# Design review: a nanobody against a lytic murein transglycosylase

Target sequence: MTGKSQPNACDKLFSVWRASGKQDPLAYLERIRLAMKAGNTGLVTVLAGQMPAEYQTIASAIITLANDPNNVLSFAWATGATDFTRQMAAVAFASVARQDAENARLMIPSLVQAQKLNEEQTQALRDIVAWRLMGNDVTRCAGEMAR

Starting nanobody (VHH) sequence: QVQLQESGGGLVQAGGSLRLSCAASGNNFKNLSMGWYRQAPGKERELVASISPVGNTNYADSVKGRFTISRDNAKNTVYLQMNSLKPEDTAVYYCAAKLPVDKGDTTLPPEEVHYWGQGTQVTVSS

Backbone model:
Amino acid sequence: MTGKSQPNACDKLFSVWRASGKQDPLAYLERIRLAMKAGNTGLVTVLAGQMPAEYQTIASAIITLANDPNNVLSFAWATGATDFTRQMAAVAFASVARQDAENARLMIPSLVQAQKLNEEQTQALRDIVAWRLMGNDVTRCAGEMAR
Amino acid sequence: QVQLQESGGGLVQAGGSLRLSCAASGNNFKNLSMGWYRQAPGKERELVASISPVGNTNYADSVKGRFTISRDNAKNTVYLQMNSLKPEDTAVYYCAAKLPVDKGDTTLPPEEVHYWGQGTQVTVSS
């Protein structure tokens, strides 16, 4: 689960959530991230649409990203650079890399600049690309050996 | 991957007009810096015009005021409207694209081009 809190941004969201009887705001954002990672765009749409009014601009960006992860650069350019937006960008990036690892590799410099990624976060994106490229080689080799 | 397909080239008399189109396949058109290069026989490729993801444009001095680059993100297409054509404009025109670091970036150095089209011939007769 998340190991980081957002004290001032979470205070307003937290009070709205408490009044409604719904989950903690941090747990709610983590549900959105996990739904996105699982490819459950319907659940992402429902959860993002239920965010408080001050979050509805980011909610629309989240829904657009979930419907097509290839919007990850547009998302990164349009949103502020927060821990949450970086995590969402990384989830969408992994989906792009799964479909086209070289296209994802070309996006890395832009994502680093737009979301102010540190070296650890940048290396995580590089590892995702490397993993996809390595997996492609293993799959091809296994298929040839099966002959 | 992005694949680029040019169309609209042909033969035209000096003073005439042509509109080149470049249709992009793939998922990332709206985030590309795009442009047109041309190469005349025996000459090096030169950048003619470019357009950033946000619509900033840049032109070679030799075409300013005569050529206009534009993009239609709904159709995944970039256009080059070429007016007042001269015999010196005769060349193969290539669509080119890169994923820029900055969304306003109109630069398109050949070593940074990620995707090239196959080219379309434009011939301007006297």

The target was a lytic murein transglycosylase from Enterobacteriaceae, possibly a single domain of it. Every structure and binding effect described here was computed, not measured. Residues are numbered sequentially along each chain, without an antibody numbering scheme.

The site was mostly helical. In the starting model, the target's Trp77 lay against the binder's Asn31 (CDR1), Pro53 (CDR2), and Pro100 and Lys103 (CDR3). CDR1 also met the target's Asn70, Asn71, Leu73 and Ser74, while CDR3 reached its Leu106, Pro109, Ser110 and Gln113. Gln1, in the binder's framework, made a backbone hydrogen bond to the target's Asp100.

Each design was built from, and compared with, the best one so far, called the parent sequence.

## CDR3 along the target's Leu106 to Gln113

The binder given V101R was predicted to bind the target far worse. In the parent sequence, Val101 of CDR3 rested against the target's Pro109 and Gln113, whereas the arginine design had no reliable placement. A long, charged side chain may have been a poor substitute for a compact, nonpolar one on this helix.

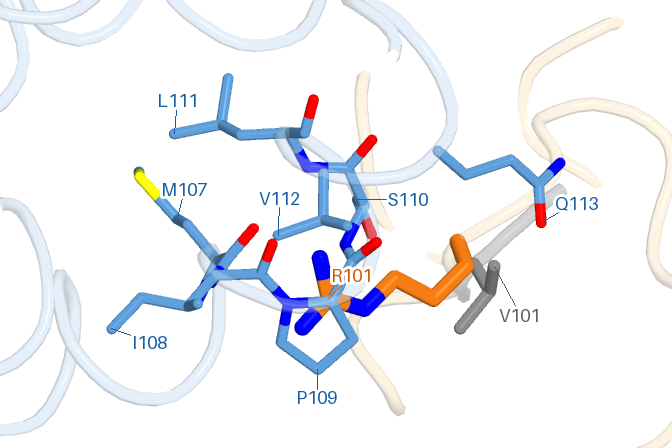
V101R laid onto the parent sequence's pose, with the old side chain in gray, the new one in orange and target residues, including Pro109, Ser110 and Gln113, in blue. Only one of the repeated predictions is pictured each time, with dashes for its possible hydrogen bonds; some don't hold up in repeat predictions, and the text doesn't count them.

When H114N was modeled, the complex was greatly destabilized. The binder's His114, late in CDR3, had leaned on the target's Leu106, and with asparagine there the model settled on no convincing arrangement. The smaller amide probably offered the leucine less surface than the flat ring had.

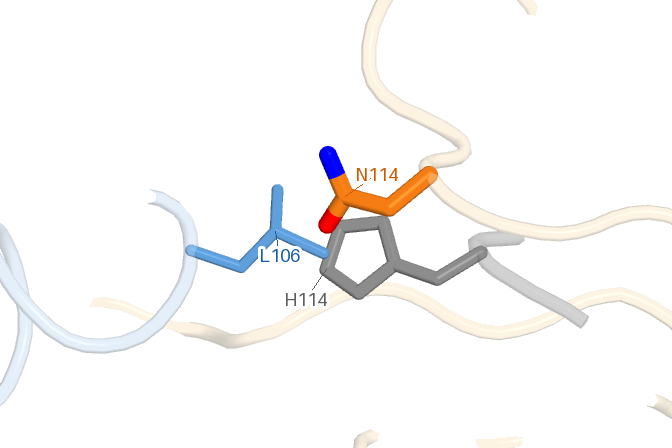
H114N beside the target's Leu106.

## Around the target's Trp77 and at the edges of the site

I'd call N31H a predicted loser for binding the target. Asn31 in CDR1 had fitted against the target's Leu73 and Trp77 while hydrogen-bonding to its Ser74. The histidine design could not be positioned with confidence. Histidine can form hydrogen bonds too, so its bulk or geometry was a plausible obstacle.

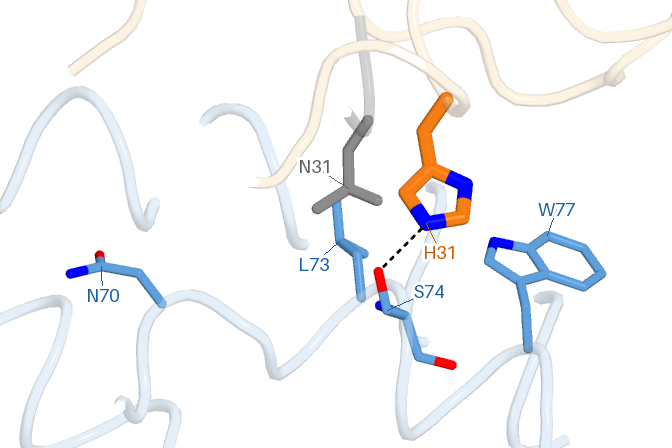
N31H with the target's Asn70, Leu73, Ser74 and Trp77.

With D102Y, the binder was expected to bind far worse. Asp102 in CDR3 had only grazed the target's Gln113, and the tyrosine design yielded no trustworthy complex. So faint a contact did not explain the loss, although exchanging a small acid for an aromatic ring may have altered the loop's shape.

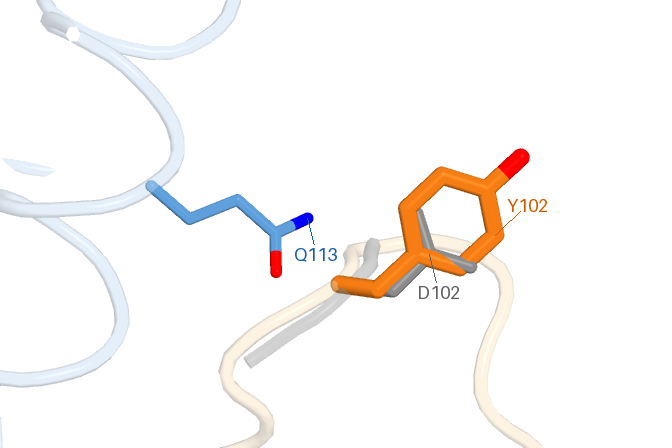
D102Y laid onto the parent sequence's pose, near the target's Gln113.

Modeling P53H/D102G/Y115V strongly destabilized the complex. The binder's Pro53 had sat against the target's Trp77. In CDR3, Asp102 had skimmed the target's Gln113, and Tyr115 the target's Asn103 and Leu106. No dependable pose emerged. Removing a proline and adding a glycine could have loosened both loops, but no single edit could be blamed.

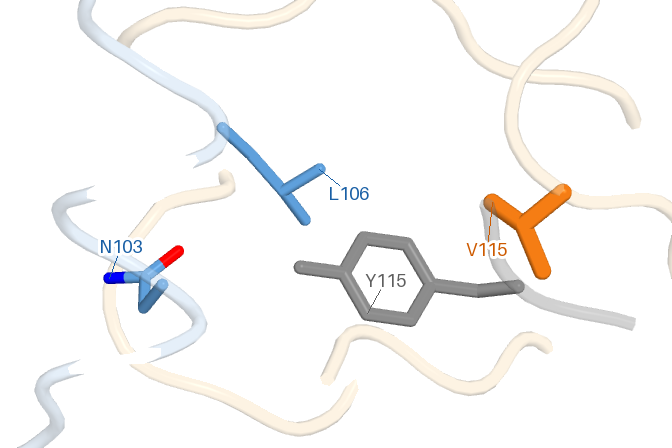
Y115V with the target's Asn103 and Leu106.

## CDR1 near the target's Asn70 and Ser74

I'd call N28I a large predicted winner for binding, and it became the parent sequence. Asn28 in CDR1 had brushed the target's Asn70, Leu73, Asn103 and Met107, and isoleucine kept these light contacts except the one with Leu73. Elsewhere, the backbone hydrogen bond to the target's Ser110 passed from the binder's Pro100 to Val101. These small shifts did not account for so large a gain. One possibility was that isoleucine, which branches next to the backbone, steadied CDR1.

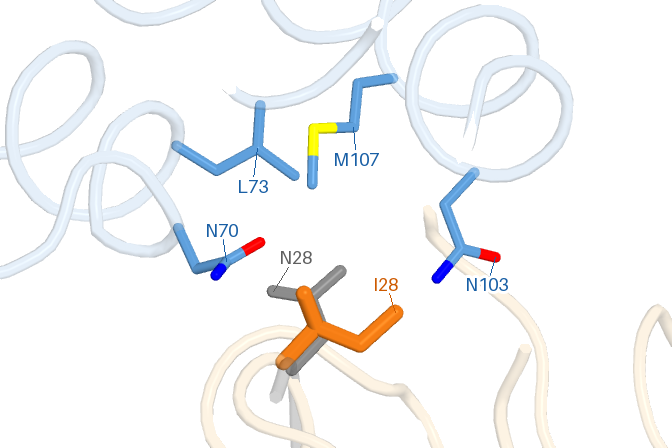
N28I among the target's Asn70, Leu73, Asn103 and Met107.

Given N31L, the binder was predicted to bind far worse. Leucine preserved the packing of the binder's Asn31 against the target's Leu73 and Trp77 but lost the hydrogen bond to its Ser74. Since the two side chains are similar in shape, this suggested that the position needed a polar partner for the serine hydroxyl, despite its hydrophobic neighbors.

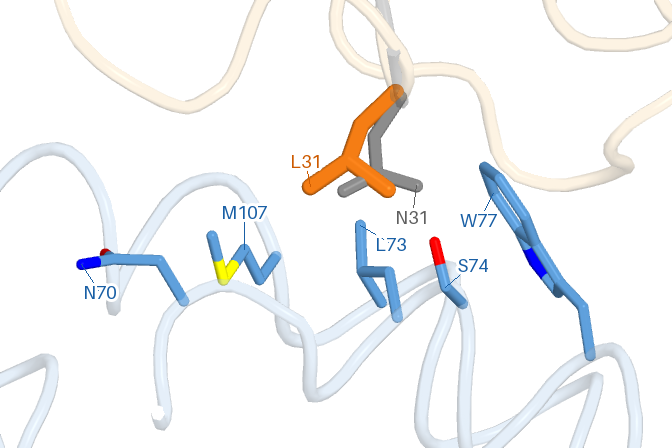
N31L with the target's Leu73, Ser74 and Trp77.

## The middle of CDR3, by the target's Pro109 and Trp77

When V101W was modeled, the complex became much less stable. The binder's Val101 had touched the target's Pro109 and Gln113 and made the backbone hydrogen bond to its Ser110. With tryptophan, the binder's position was uncertain. The indole was probably too large for the space valine occupied.

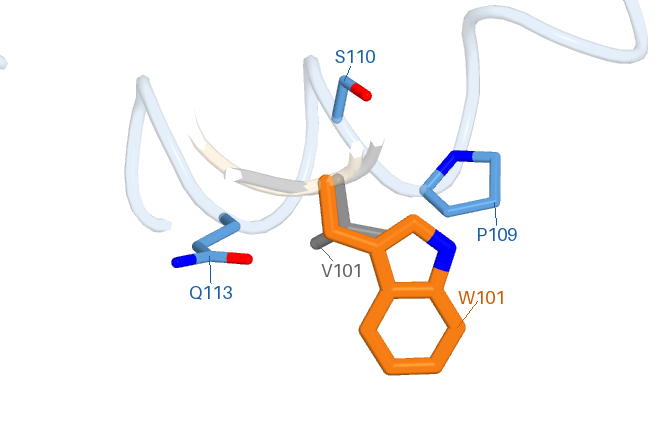
V101W with the target's Pro109, Ser110 and Gln113.

I'd call V101R, this time with the binder's Ile28 present, a heavy loser for predicted binding. Arginine stayed against the target's Pro109 but gave up valine's contact with Gln113 and its backbone bond to Ser110. That bond returned to the binder's Pro100, and the binder's Lys30 gained packing against the target's Asn71. Arginine had now fared badly in both backgrounds, pointing to a mismatch with the position itself.

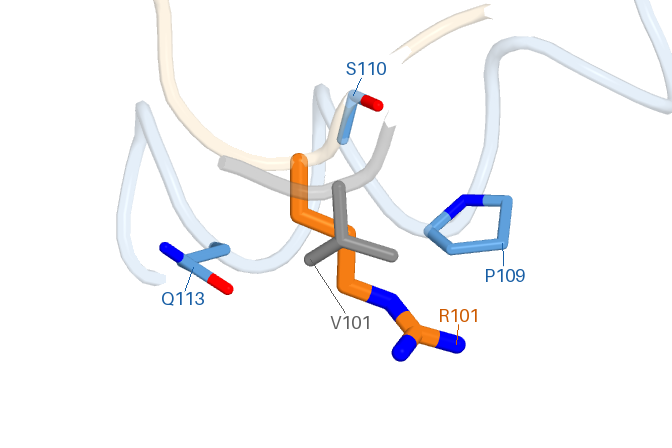
V101R with the target's Pro109, Ser110 and Gln113.

The binder given K103P was predicted to bind better, and the edit joined N28I in the parent sequence. Lysine and proline at this CDR3 position both lay against the target's Trp77, so the contacts alone did not explain the gain. Proline may have stiffened the loop in a useful shape, and its ring generally sits well on an aromatic face.

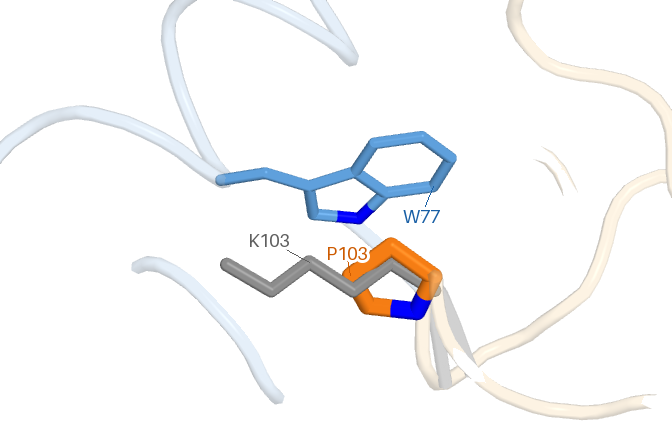
K103P beside the target's Trp77.

## CDR1 and CDR3 across the target's Leu73, Trp77 and Leu106

When L99W/P100M/P103L was modeled, the complex was severely destabilized. The binder's Leu99 had contacted the target's Leu106, and both CDR3 prolines had met the target's Trp77. The new side chains could not be placed reliably. Lost proline rigidity and added tryptophan bulk were both plausible causes, and this design could not separate them.

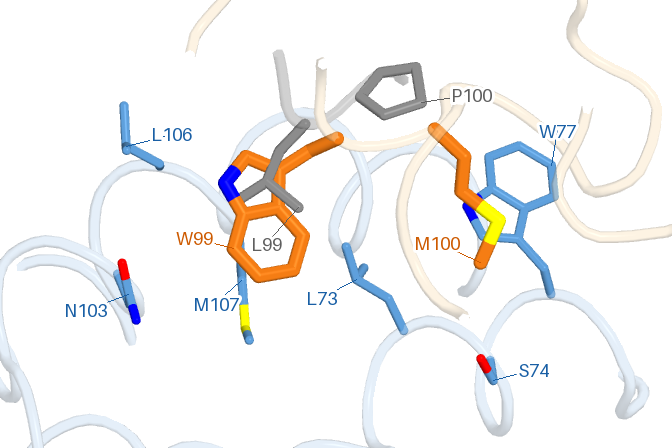
L99W/P100M with target residues including Leu73, Trp77 and Leu106.

I'd call I28N/K30I/P103F a predicted loser by a wide margin. It undid both retained edits and removed the binder's Lys30, which had hydrogen-bonded to the target's Asn71 as an isoleucine side chain cannot. Without a credible pose, it was unclear whether phenylalanine could replace proline against the target's Trp77. Any of the edits could have contributed.

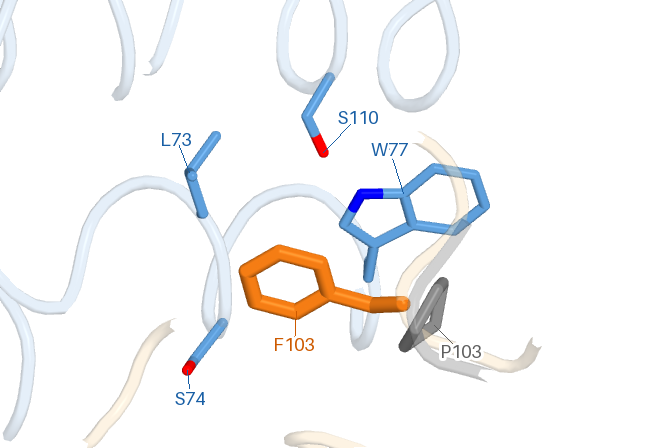
P103F with the target's Leu73, Ser74, Trp77 and Ser110.

With L99Y, the binder was expected to bind about as well as before, and the parent sequence stayed unchanged. Where leucine had packed only against the target's Leu106, tyrosine also reached the target's Leu73, Asn103 and Met107 and hydrogen-bonded to that asparagine. The target's Asn70 gained packing from the binder's Ile28 and a hydrogen bond to its backbone from the binder's Asn31. The binder's Tyr115 also settled onto the target's Leu106. However, the binder's Val101 lost its contact with the target's Pro109 and its backbone bond to Ser110, which may have offset the additions.

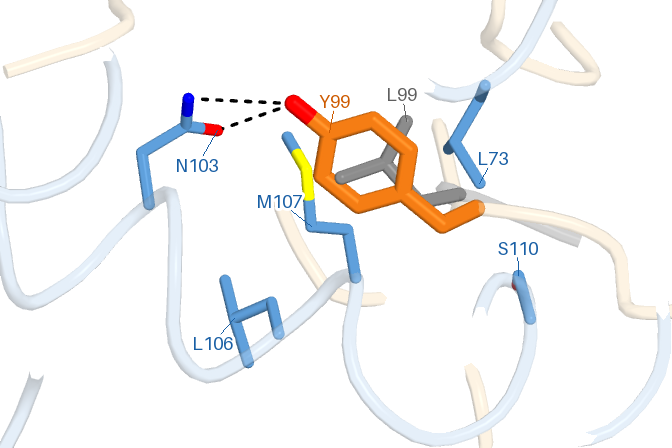
L99Y among the target's Leu73, Asn103, Leu106, Met107 and Ser110.

Modeling K98G/V101I/P103Y left the complex far less stable. The binder's Lys98 had made no consistent target contact, while its Val101 had engaged the target's Pro109, Ser110 and Gln113, and its Pro103 the target's Trp77. No clear binding arrangement remained. Adding glycine while removing proline may have made CDR3 too flexible, though the larger side chains at 101 and 103 could also have mattered.

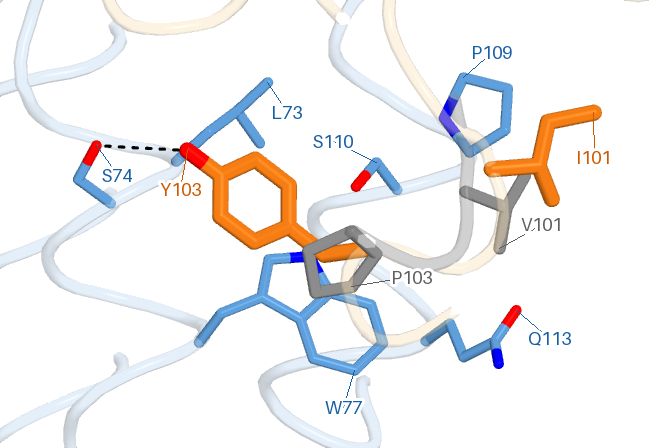
V101I/P103Y with target residues including Trp77, Pro109, Ser110 and Gln113.

I'd call I28T/N31D/L99F a predicted winner for binding, and it became the parent sequence. Where isoleucine had made only glancing contacts, the binder's Thr28 hydrogen-bonded to the target's Asn103 and lay against its Met107. The binder's Asp31 preserved asparagine's packing with the target's Leu73 and Trp77 and the hydrogen bond to Ser74. The binder's Phe99 kept the target's Leu106, reached its Leu73, Asn103 and Met107, and made a backbone hydrogen bond to its Ser110.

Elsewhere in the binder, Val101 lost its bond to that serine, and Tyr115 gained packing against the target's Leu106. The threonine hydroxyl and the broader aromatic surface both looked useful, but none of these edits was tested alone, so the credit belonged to the set.

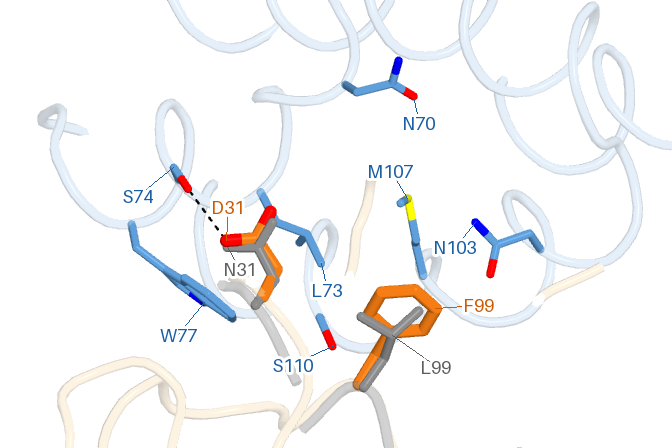
N31D/L99F with target residues including Leu73, Ser74, Trp77, Asn103 and Met107.

## The whole interface

The best design carried N28T/N31D/L99F/K103P relative to the start. It was predicted to bind far better than the starting nanobody, and its interface was modeled with confidence.

Best design sequence: QVQLQESGGGLVQAGGSLRLSCAASGNTFKDLSMGWYRQAPGKERELVASISPVGNTNYADSVKGRFTISRDNAKNTVYLQMNSLKPEDTAVYYCAAKFPVDPGDTTLPPEEVHYWGQGTQVTVSS

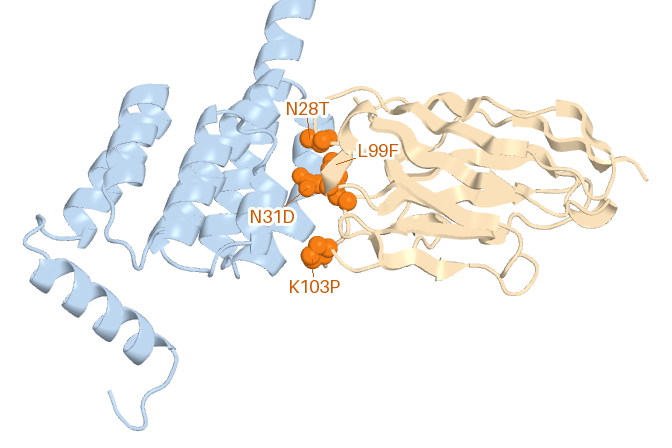
The whole final complex, with the target in pale blue, the binder in pale orange and side chains that differ from the start as orange spheres.

The predictions favored a binder that surrounded the target's Trp77 with compact side chains, here Pro53, Pro100, Pro103 and Asp31. At binder position 31 they favored asparagine or aspartate, short residues able to hydrogen-bond to the target's Ser74. At position 28 they favored a side chain branched next to the backbone: isoleucine, or threonine in combination with other edits. The binder's Lys30 supplied hydrogen bonds to the target's Asn70 and Asn71.

The target's Leu106 was covered by the rings of the binder's Phe99, His114 and Tyr115, although tyrosine at 99 brought no predicted gain by itself. Binder position 101 did best as valine, which ended against the target's Gln113 with a backbone hydrogen bond to its Trp77.

The predictions disfavored arginine or tryptophan at binder position 101, leucine or histidine at 31, tyrosine at 102 and asparagine at 114. Every design that removed an interface proline also fared far worse, though always alongside other edits.